# Minibinder variants against a lambda replication protein O domain

The target was a bacteriophage lambda replication protein O N-terminal domain-containing protein from Gammaproteobacteria.

Target sequence: MARNRAKTKGRGGTPPFFQLTHRLLDLPAYIQLPHTAKSLLIDMARQYNGHNNGDICVTLKVMKKRGWTSNGTMWRALQALIAADLVMQTRQGGLNKCSLYAFTWLAINECGGKLDIAPTKGPPIPLHMHPSLNK

Starting binder sequence: QHHHLNLEGLSVDELIRLAQAYLDAGELDFASQVLFNAQNTAEEMEDKGADEDTLRRQFAAIKRANQLLKRKRAQ

Predicted structure:
């Protein structure tokens, strides 16, 4: 019996999820993150749907729903993720639009053409080539 | 270590001026923190129905300051 995989992904049988592989979790850059940065990464990951890498928002409006209350704490967590080469900015915000971010180990999606950068075929920084491995 | 700035109560325009002062002084991490706060504060004012011409000017200033920050970090 053949099932249409696109229709059963995240529907009817298996809840949607974000994959945190051992390769990611064992990365020196990940291990060395402050705990607030690990928390921010997970709350950013909740926005990812498999097709919107590059369209991830880090504003208090969005993140208050996830328990974030301080711009300063969130800014420090975000800078740690960027310095670790796990997150990158894909759009600078402005009127009626927030700044957007992507996970660097996932391909950057088209995102409806709203990004300041082009989509990529593969990850900008594949996990096996992450700079922290050459430490 | 990243310094904690207390920016509570500052208006968007005050935050923009402060960020510009930090950029002029070469305090790029402080400028980055202030600009992040300015962006979020302006978005909050937008949600509350603040004047669109005011917001347009403010967002443009924040965008220019972020571009300058990027240039200074690349030097």
């Amino acid at each position: 019996m053949a099932r249409n995989r696109a229709k059963t992904k995240g529907r009817g049988g298996t809840p949607p999820f974000f994959q945190l592989t051992h390769r990611l979790l064992d990365l020196p850059a990940y291990i060395q993150l402050p705990h607030t940065a690990k928390s921010l990464l997970i709350d950013m990951a909740r926005q990812y749907n498999g097709h919107n890498n590059g369209d991830i928002c880090v504003t208090l409006k969005v993140m208050k729903k996830r328990g974030w209350t301080s711009n300063g704490t969130m800014w420090r967590a975000l800078q740690a993720l960027i310095a670790a080469d796990l997150v990158m900015q894909t759009r600078q915000g402005g009127l009626n639009k927030c700044s957007l971010y992507a996970f660097t180990w996932l391909a950057i999606n088209e995102c409806g053409g709203k990004l300041d950068i082009a989509p990529t075929k593969g990850p900008p920084i594949p996990l096996h080539m992450h700079p922290s491995l050459n430490k | 270590q990243h310094h904690h700035l207390n920016l509570e109560g500052l208006s968007v325009d005050e935050l923009i001026r402060l960020a510009q002062a930090y950029l002029d002084a070469g305090e790029l991490d402080f400028a980055s923190q202030v600009l992040f706060n300015a962006q979020n504060t302006a978005e909050e004012m937008e949600d509350k129905g603040a004047d669109e011409d005011t917001l347009r000017r403010q967002f443009a200033a924040i965008k220019r300051a972020n571009q300058l920050l990027k240039r200074k970090r690349a030097q």

Every structure and effect described here was computed, and none was measured.

## The binder's second and third helices

The first mutant, with arginine in place of the binder's Ser32, tyrosine in place of Glu46 and valine in place of Leu55, ranked far lower than the starting design, which remained the incumbent. Ser32 had hydrogen-bonded to target Trp75, Glu46 had bonded to the backbone of target Asn96, and Leu55 had grazed target Leu95. The mutant could not be placed reliably, but a long arginine may have crowded a site suited to serine.

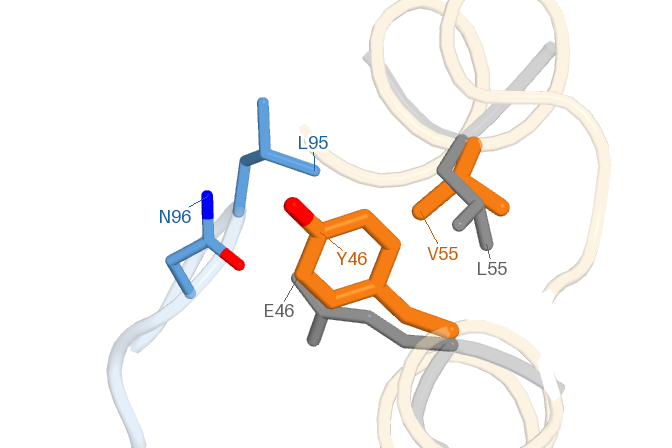
Tyrosine in place of Glu46 and valine in place of Leu55, overlaid on the earlier pose near target Leu95 and Asn96, with old side chains gray, new ones orange and target residues blue. Only one of the repeated predictions is pictured each time, with dashes for its possible hydrogen bonds; some don't hold up in repeat predictions, and the text doesn't count them.

Glutamate in place of Asn37, with asparagine in place of Glu46, left the ranking essentially unchanged and was not kept. Glu37 added a hydrogen bond to the existing contact with target Asn71, while Asn46 bonded to target Asn96 but lay less closely against it. A small gain and loss may have cancelled.

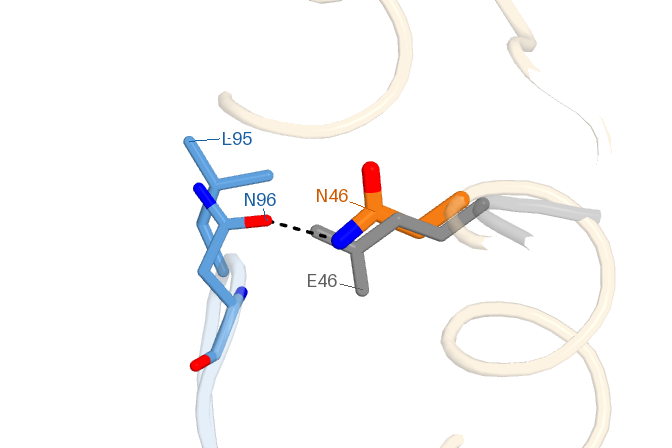
Asparagine in place of Glu46, beside target Leu95 and Asn96.

Glutamate in place of Asp47 and methionine in place of Phe59 were together predicted to weaken binding. Asp47 had formed a salt bridge with target Lys61, and Phe59 had covered target Gly94 and Leu95. No dependable pose emerged, though a flexible methionine plausibly covers an exposed glycine less well than a flat ring does.

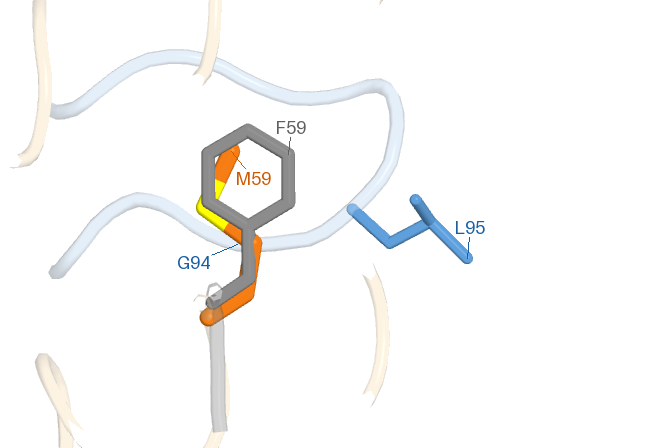
Methionine in place of Phe59, beside target Gly94 and Leu95.

A mutant with histidine in place of Asp29 and aspartate in place of Glu43 also ranked lower. Asp29 had only brushed target Trp75, whereas Glu43 had rested against target Cys98. The new binding mode was uncertain, and neither change could be singled out.

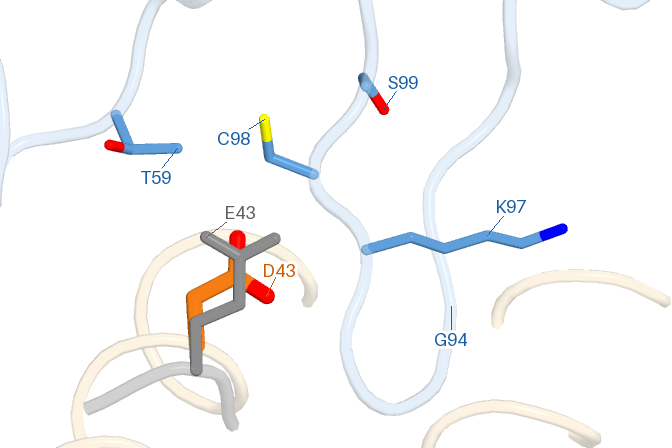
Aspartate in place of Glu43, near target Thr59, Cys98 and Ser99.

Glutamate in place of Asp24, glutamate in place of Asn37 and glutamine in place of Asn40 were predicted to strengthen binding, and all three passed into the new incumbent. Position 24 made no lasting target contact, and Glu37 again bonded to target Asn71. Gln40 exchanged the old hydrogen bond to Asn71 for bonds to the backbone of target Val58 and Leu60, although binder His4 lost its bond to target Arg76. Since Glu37 had brought no net gain in its earlier pairing, glutamine's longer reach was a likely, but unisolated, contributor.

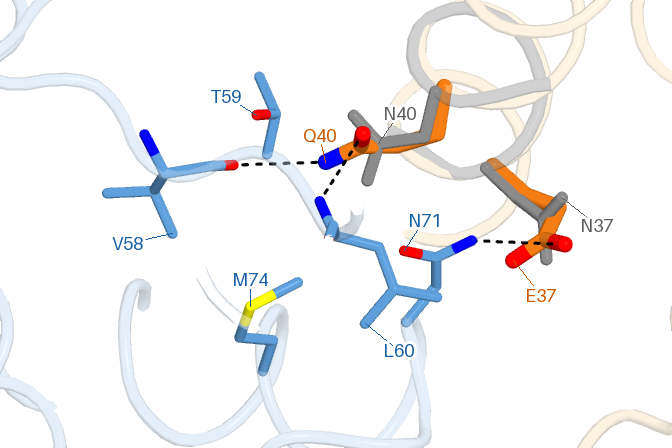
Glutamine in place of Asn40 and glutamate in place of Asn37, with target Val58, Leu60 and Asn71.

The next mutant carried methionine in place of Gln33 and isoleucine in place of Phe59, and it ranked below the incumbent. Met33 preserved the contact with target Trp75, but Ile59 reached only target Gly94 and gave up Leu95. Binder Gln40 also traded its bond to target Val58 for one to Asn71. The smaller, branched side chain at 59 apparently could not span the loop.

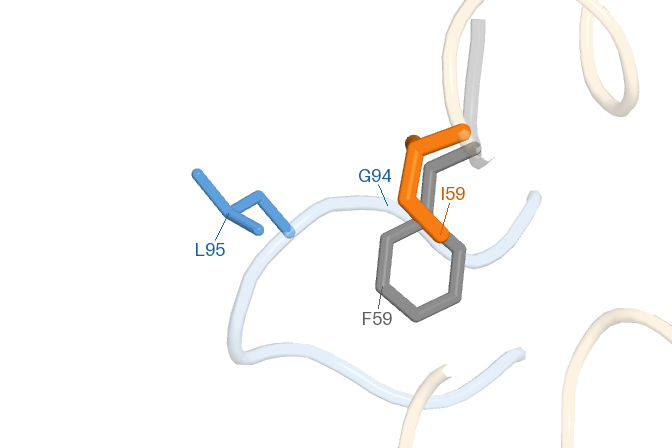
Isoleucine in place of Phe59, beside target Gly94 and Leu95.

## The helical face around target Trp75

Proline in place of Phe36, with serine in place of Arg56, was predicted to destabilize the complex severely, and no trustworthy pose was found. Phe36, in the second helix, had nestled among target Asn71, Met74 and Trp75, while Arg56 had only skimmed target Leu95. Proline removed the ring and, lacking a backbone amide hydrogen, probably disturbed the helix too.

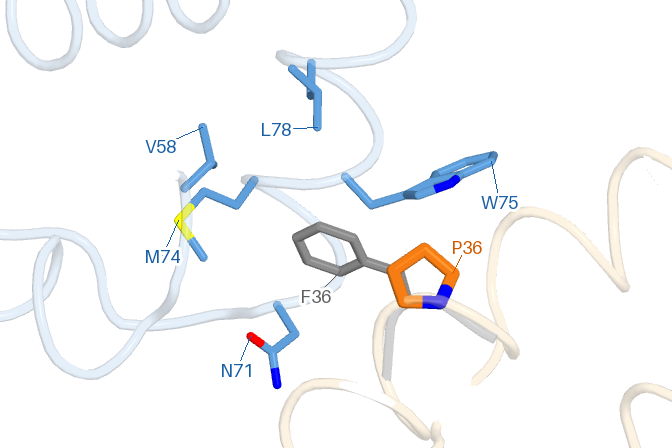
Proline in place of Phe36, overlaid on the earlier pose near target Asn71, Met74 and Trp75.

With glutamate in place of Asp29, leucine in place of Phe36 and aspartate in place of Gln39, the design ranked far lower and its placement was again unresolved. Leucine offered less surface than phenylalanine to the hollow beside target Trp75. Aspartate put a short, charged group where Gln39 had lain against target Gly93. Either might have been costly.

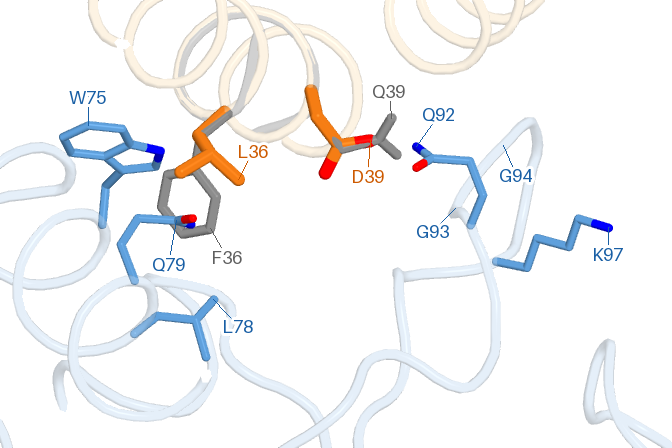
Leucine in place of Phe36 and aspartate in place of Gln39, overlaid on the earlier pose near target Trp75 and Gly93.

Glutamate in place of Asp29, paired with tryptophan in place of Phe36, was predicted to weaken binding. Position 29 stayed marginal. Trp36 met target Val58, Trp75 and Leu78 and bonded to the backbone of Asn71, but lost the contact with Met74. An aromatic ring thus seemed to preserve docking, although the larger one may have fitted less well.

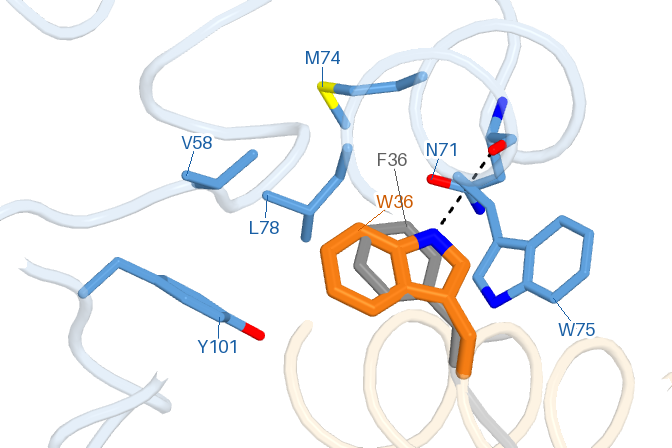
Tryptophan in place of Phe36, among target Val58, Asn71, Met74, Trp75 and Leu78.

A much lower rank followed from leucine in place of Gln33 and proline in place of Glu37. The binder shifted: Leu33 left target Trp75 and scarcely reached Gln79, while Pro37 lay against Trp75, with the bond to target Asn71 gone. Binder Ser32 lost its hold on Trp75. A proline-distorted helix was a plausible cause.

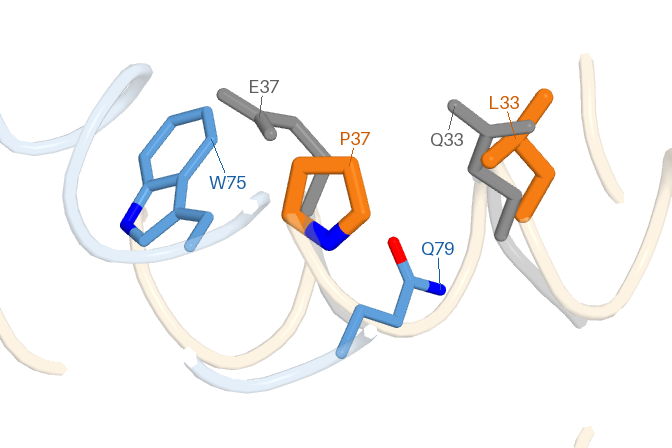
Proline in place of Glu37 and leucine in place of Gln33, with the old binder overlaid on the new pose near target Trp75 and Gln79.

Alanine in place of Phe36 and tyrosine in place of Phe59 were predicted to weaken binding greatly, leaving no credible pose. Both aromatic contacts were altered at once. Alanine presumably left the hollow by target Trp75 empty, and tyrosine added a hydroxyl near target Gly94 and Leu95 whose own effect was unknown.

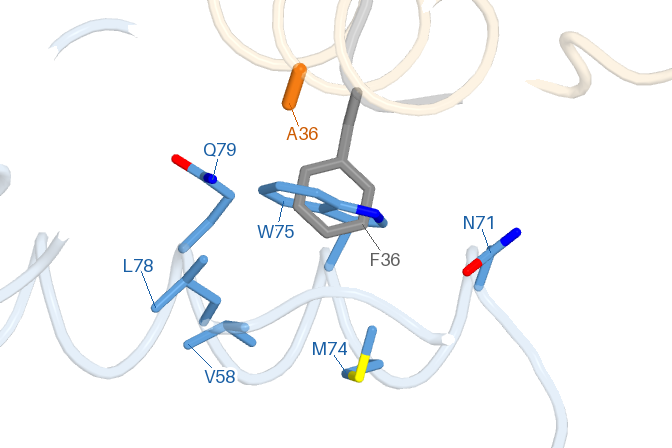
Alanine in place of Phe36, near target Asn71, Met74 and Trp75.

## The target loop from Gln92 to Ser99

Glutamate in place of Gln39 and aspartate in place of Glu43 were predicted to stabilize the complex, and this mutant became the incumbent. Glu39 replaced a contact with target Gly93 by hydrogen bonds to target Gln92 and Ser99, including the latter's backbone. Asp43 withdrew from target Cys98 and only grazed Thr59. The new bonds offered the readiest explanation, but Asp43, previously part of a lower-ranked mutant, was never tested alone.

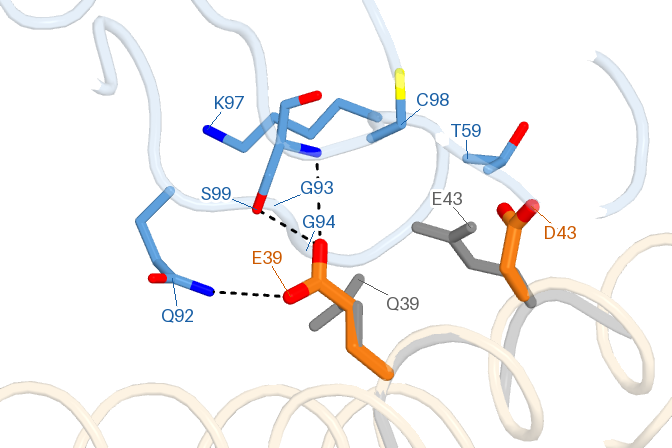
Glutamate in place of Gln39 and aspartate in place of Glu43, with target Thr59, Gln92, Cys98 and Ser99.

Tryptophan in place of Glu52, with serine in place of Asn66, ranked far below the incumbent. In the third helix, Trp52 touched target Leu95 as glutamate had, while the shorter Ser66 nearly lost target Gln92. Binder Glu39 no longer bonded to Gln92, and Arg56 left Leu95. These losses suggested a loosened grip on the loop.

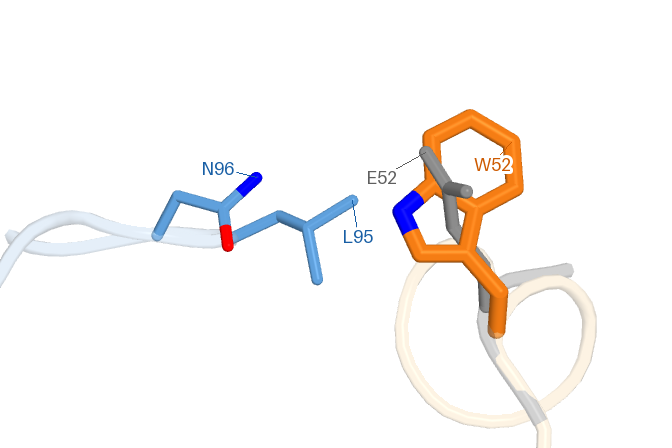
Tryptophan in place of Glu52, beside target Leu95 and Asn96.

Asparagine in place of Glu37, arginine in place of Glu46 and phenylalanine in place of Ile62 were predicted to destabilize the complex substantially. Asn37 lost the bond to target Asn71, Arg46 moved its backbone bond from target Asn96 to Leu95, and Phe62 reached target Gly94 and Leu95. Meanwhile, binder Glu39 lost its bond to Gln92, and Glu52 left Leu95. Added bulk may have displaced existing contacts, and arginine brought positive charge near target Lys97.

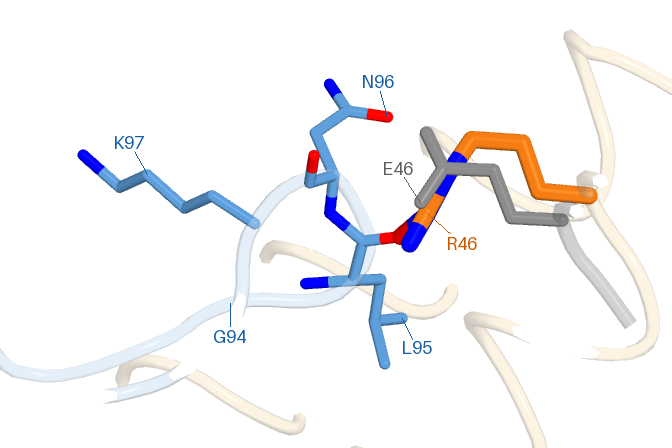
Arginine in place of Glu46, beside target Leu95, Asn96 and Lys97.

## The span between the target's helix and loop

Leucine in place of Phe36, serine in place of Asp43 and tryptophan in place of Phe59 gave a far lower rank. In a shifted pose, Leu36 kept target Trp75 but lost Val58, Asn71 and Met74. Ser43 made no persistent contact, Trp59 spread over target Gly93 to Leu95, and binder Ser32 let go of Trp75. Wider loop coverage apparently did not compensate for a poorly filled hollow.

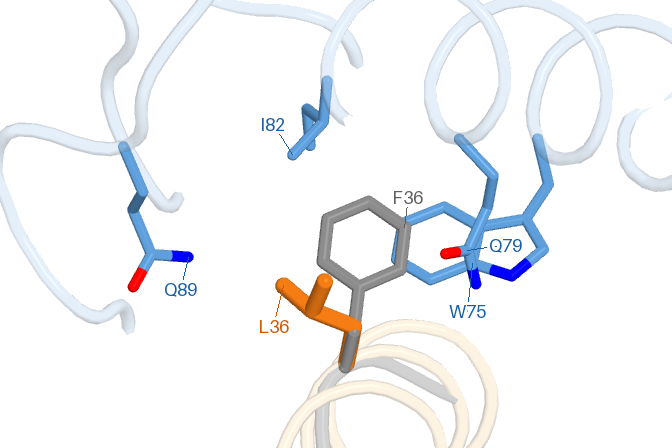
Leucine in place of Phe36, with the old binder overlaid on the new pose near target Trp75 and Gln79.

Predicted binding weakened sharply with glutamate in place of Ser32, phenylalanine in place of Gln40 and asparagine in place of Phe59. The mutant had no reliable placement. It enlarged the small residue beside target Trp75, removed the amide that bonded to target Val58 and Leu60, and took the ring off target Gly94 and Leu95, so several causes were possible.

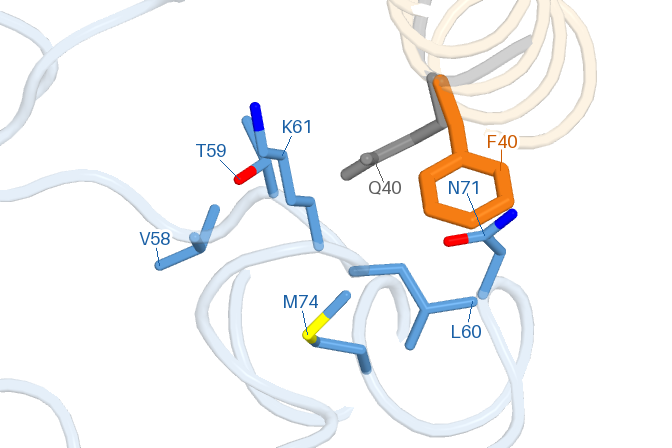
Phenylalanine in place of Gln40, overlaid on the earlier pose near target Val58, Leu60 and Asn71.

Proline in place of Asp29, with leucine in place of Gln33, ranked lower. Position 29 still only brushed target Trp75, and Leu33 lay against it as glutamine had. Binder Lys70 lost a hydrogen bond to target Gln89, but the contacts at the changed positions did not explain the decline.

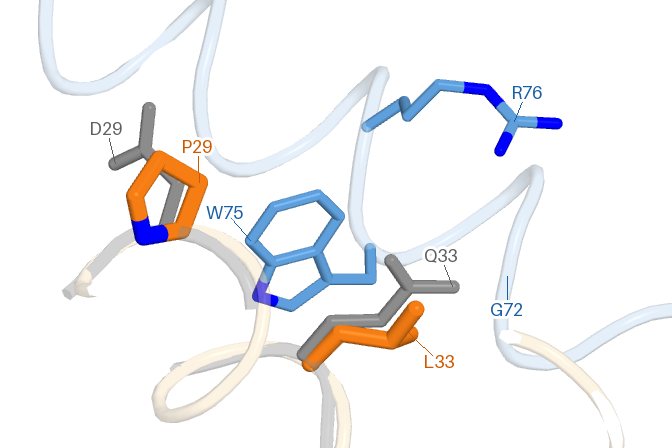
Leucine in place of Gln33 and proline in place of Asp29, near target Gly72, Trp75 and Arg76.

Asparagine in place of Phe30 and glutamine in place of Glu39 were predicted to strengthen binding, and both were kept. Position 30 made no stable target contact before or after. The restored Gln39 retained the bond to target Gln92 and regained Gly93, but gave up Ser99. Binder Phe36 gained target Leu78, Gln40 traded its bond to target Leu60 for one to Asn71, and Asp47 lost its salt bridge to target Lys61. These mixed exchanges did not clearly account for the gain.

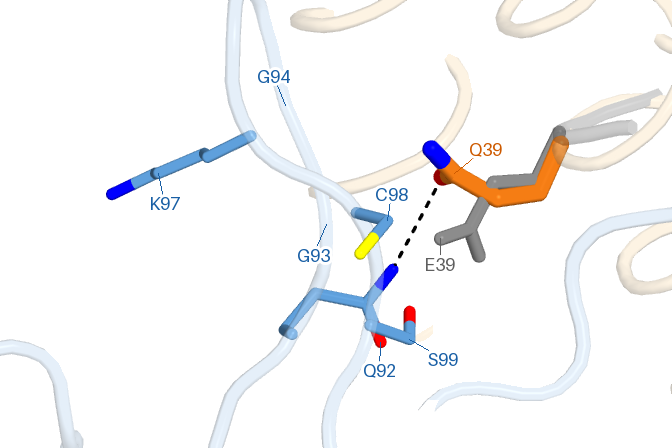
Glutamine in place of Glu39, beside target Gln92, Gly93 and Ser99.

## What the target wants from a binder

That last mutant was the best overall and ranked far above the start, with a confidently predicted interface. It differed from the start by Glu24, Asn30, Glu37, Gln40 and Asp43.

Final binder sequence: QHHHLNLEGLSVDELIRLAQAYLEAGELDNASQVLFEAQQTADEMEDKGADEDTLRRQFAAIKRANQLLKRKRAQ

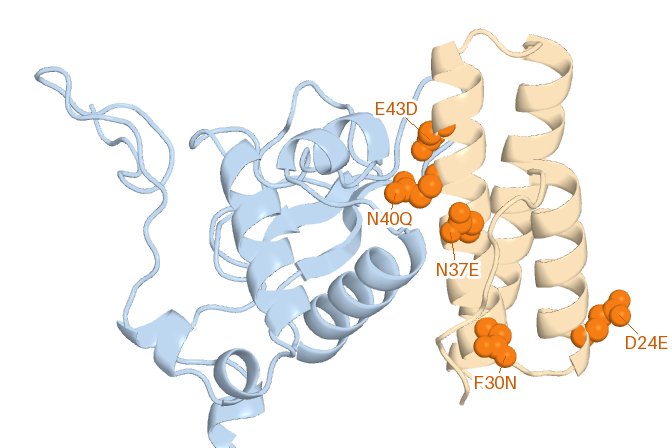
The final complex, with the target pale blue, the binder pale orange and side chains that differ from the start as orange spheres.

Because changes always came in groups, the preferences at single positions remained inferences. The predictions favored phenylalanine at binder position 36, against target Val58, Asn71, Trp75 and Leu78, and at 59, over target Gly94 and Leu95. Every mutant replacing either ring ranked lower.

Around these rings, the predictions favored polar side chains of suitable length: a small serine at 32 and glutamine at 33 beside target Trp75, glutamate at 37 for Asn71, and glutamine at 40 for Asn71 and the Val58 backbone. Along the target loop, they favored glutamine or glutamate at 39 and asparagine at 66 for Gln92, with glutamate at 46 for the Asn96 backbone. They disfavored designs with proline in the second helix, long charged residues at 32, or added bulk at 46, 52 and 62.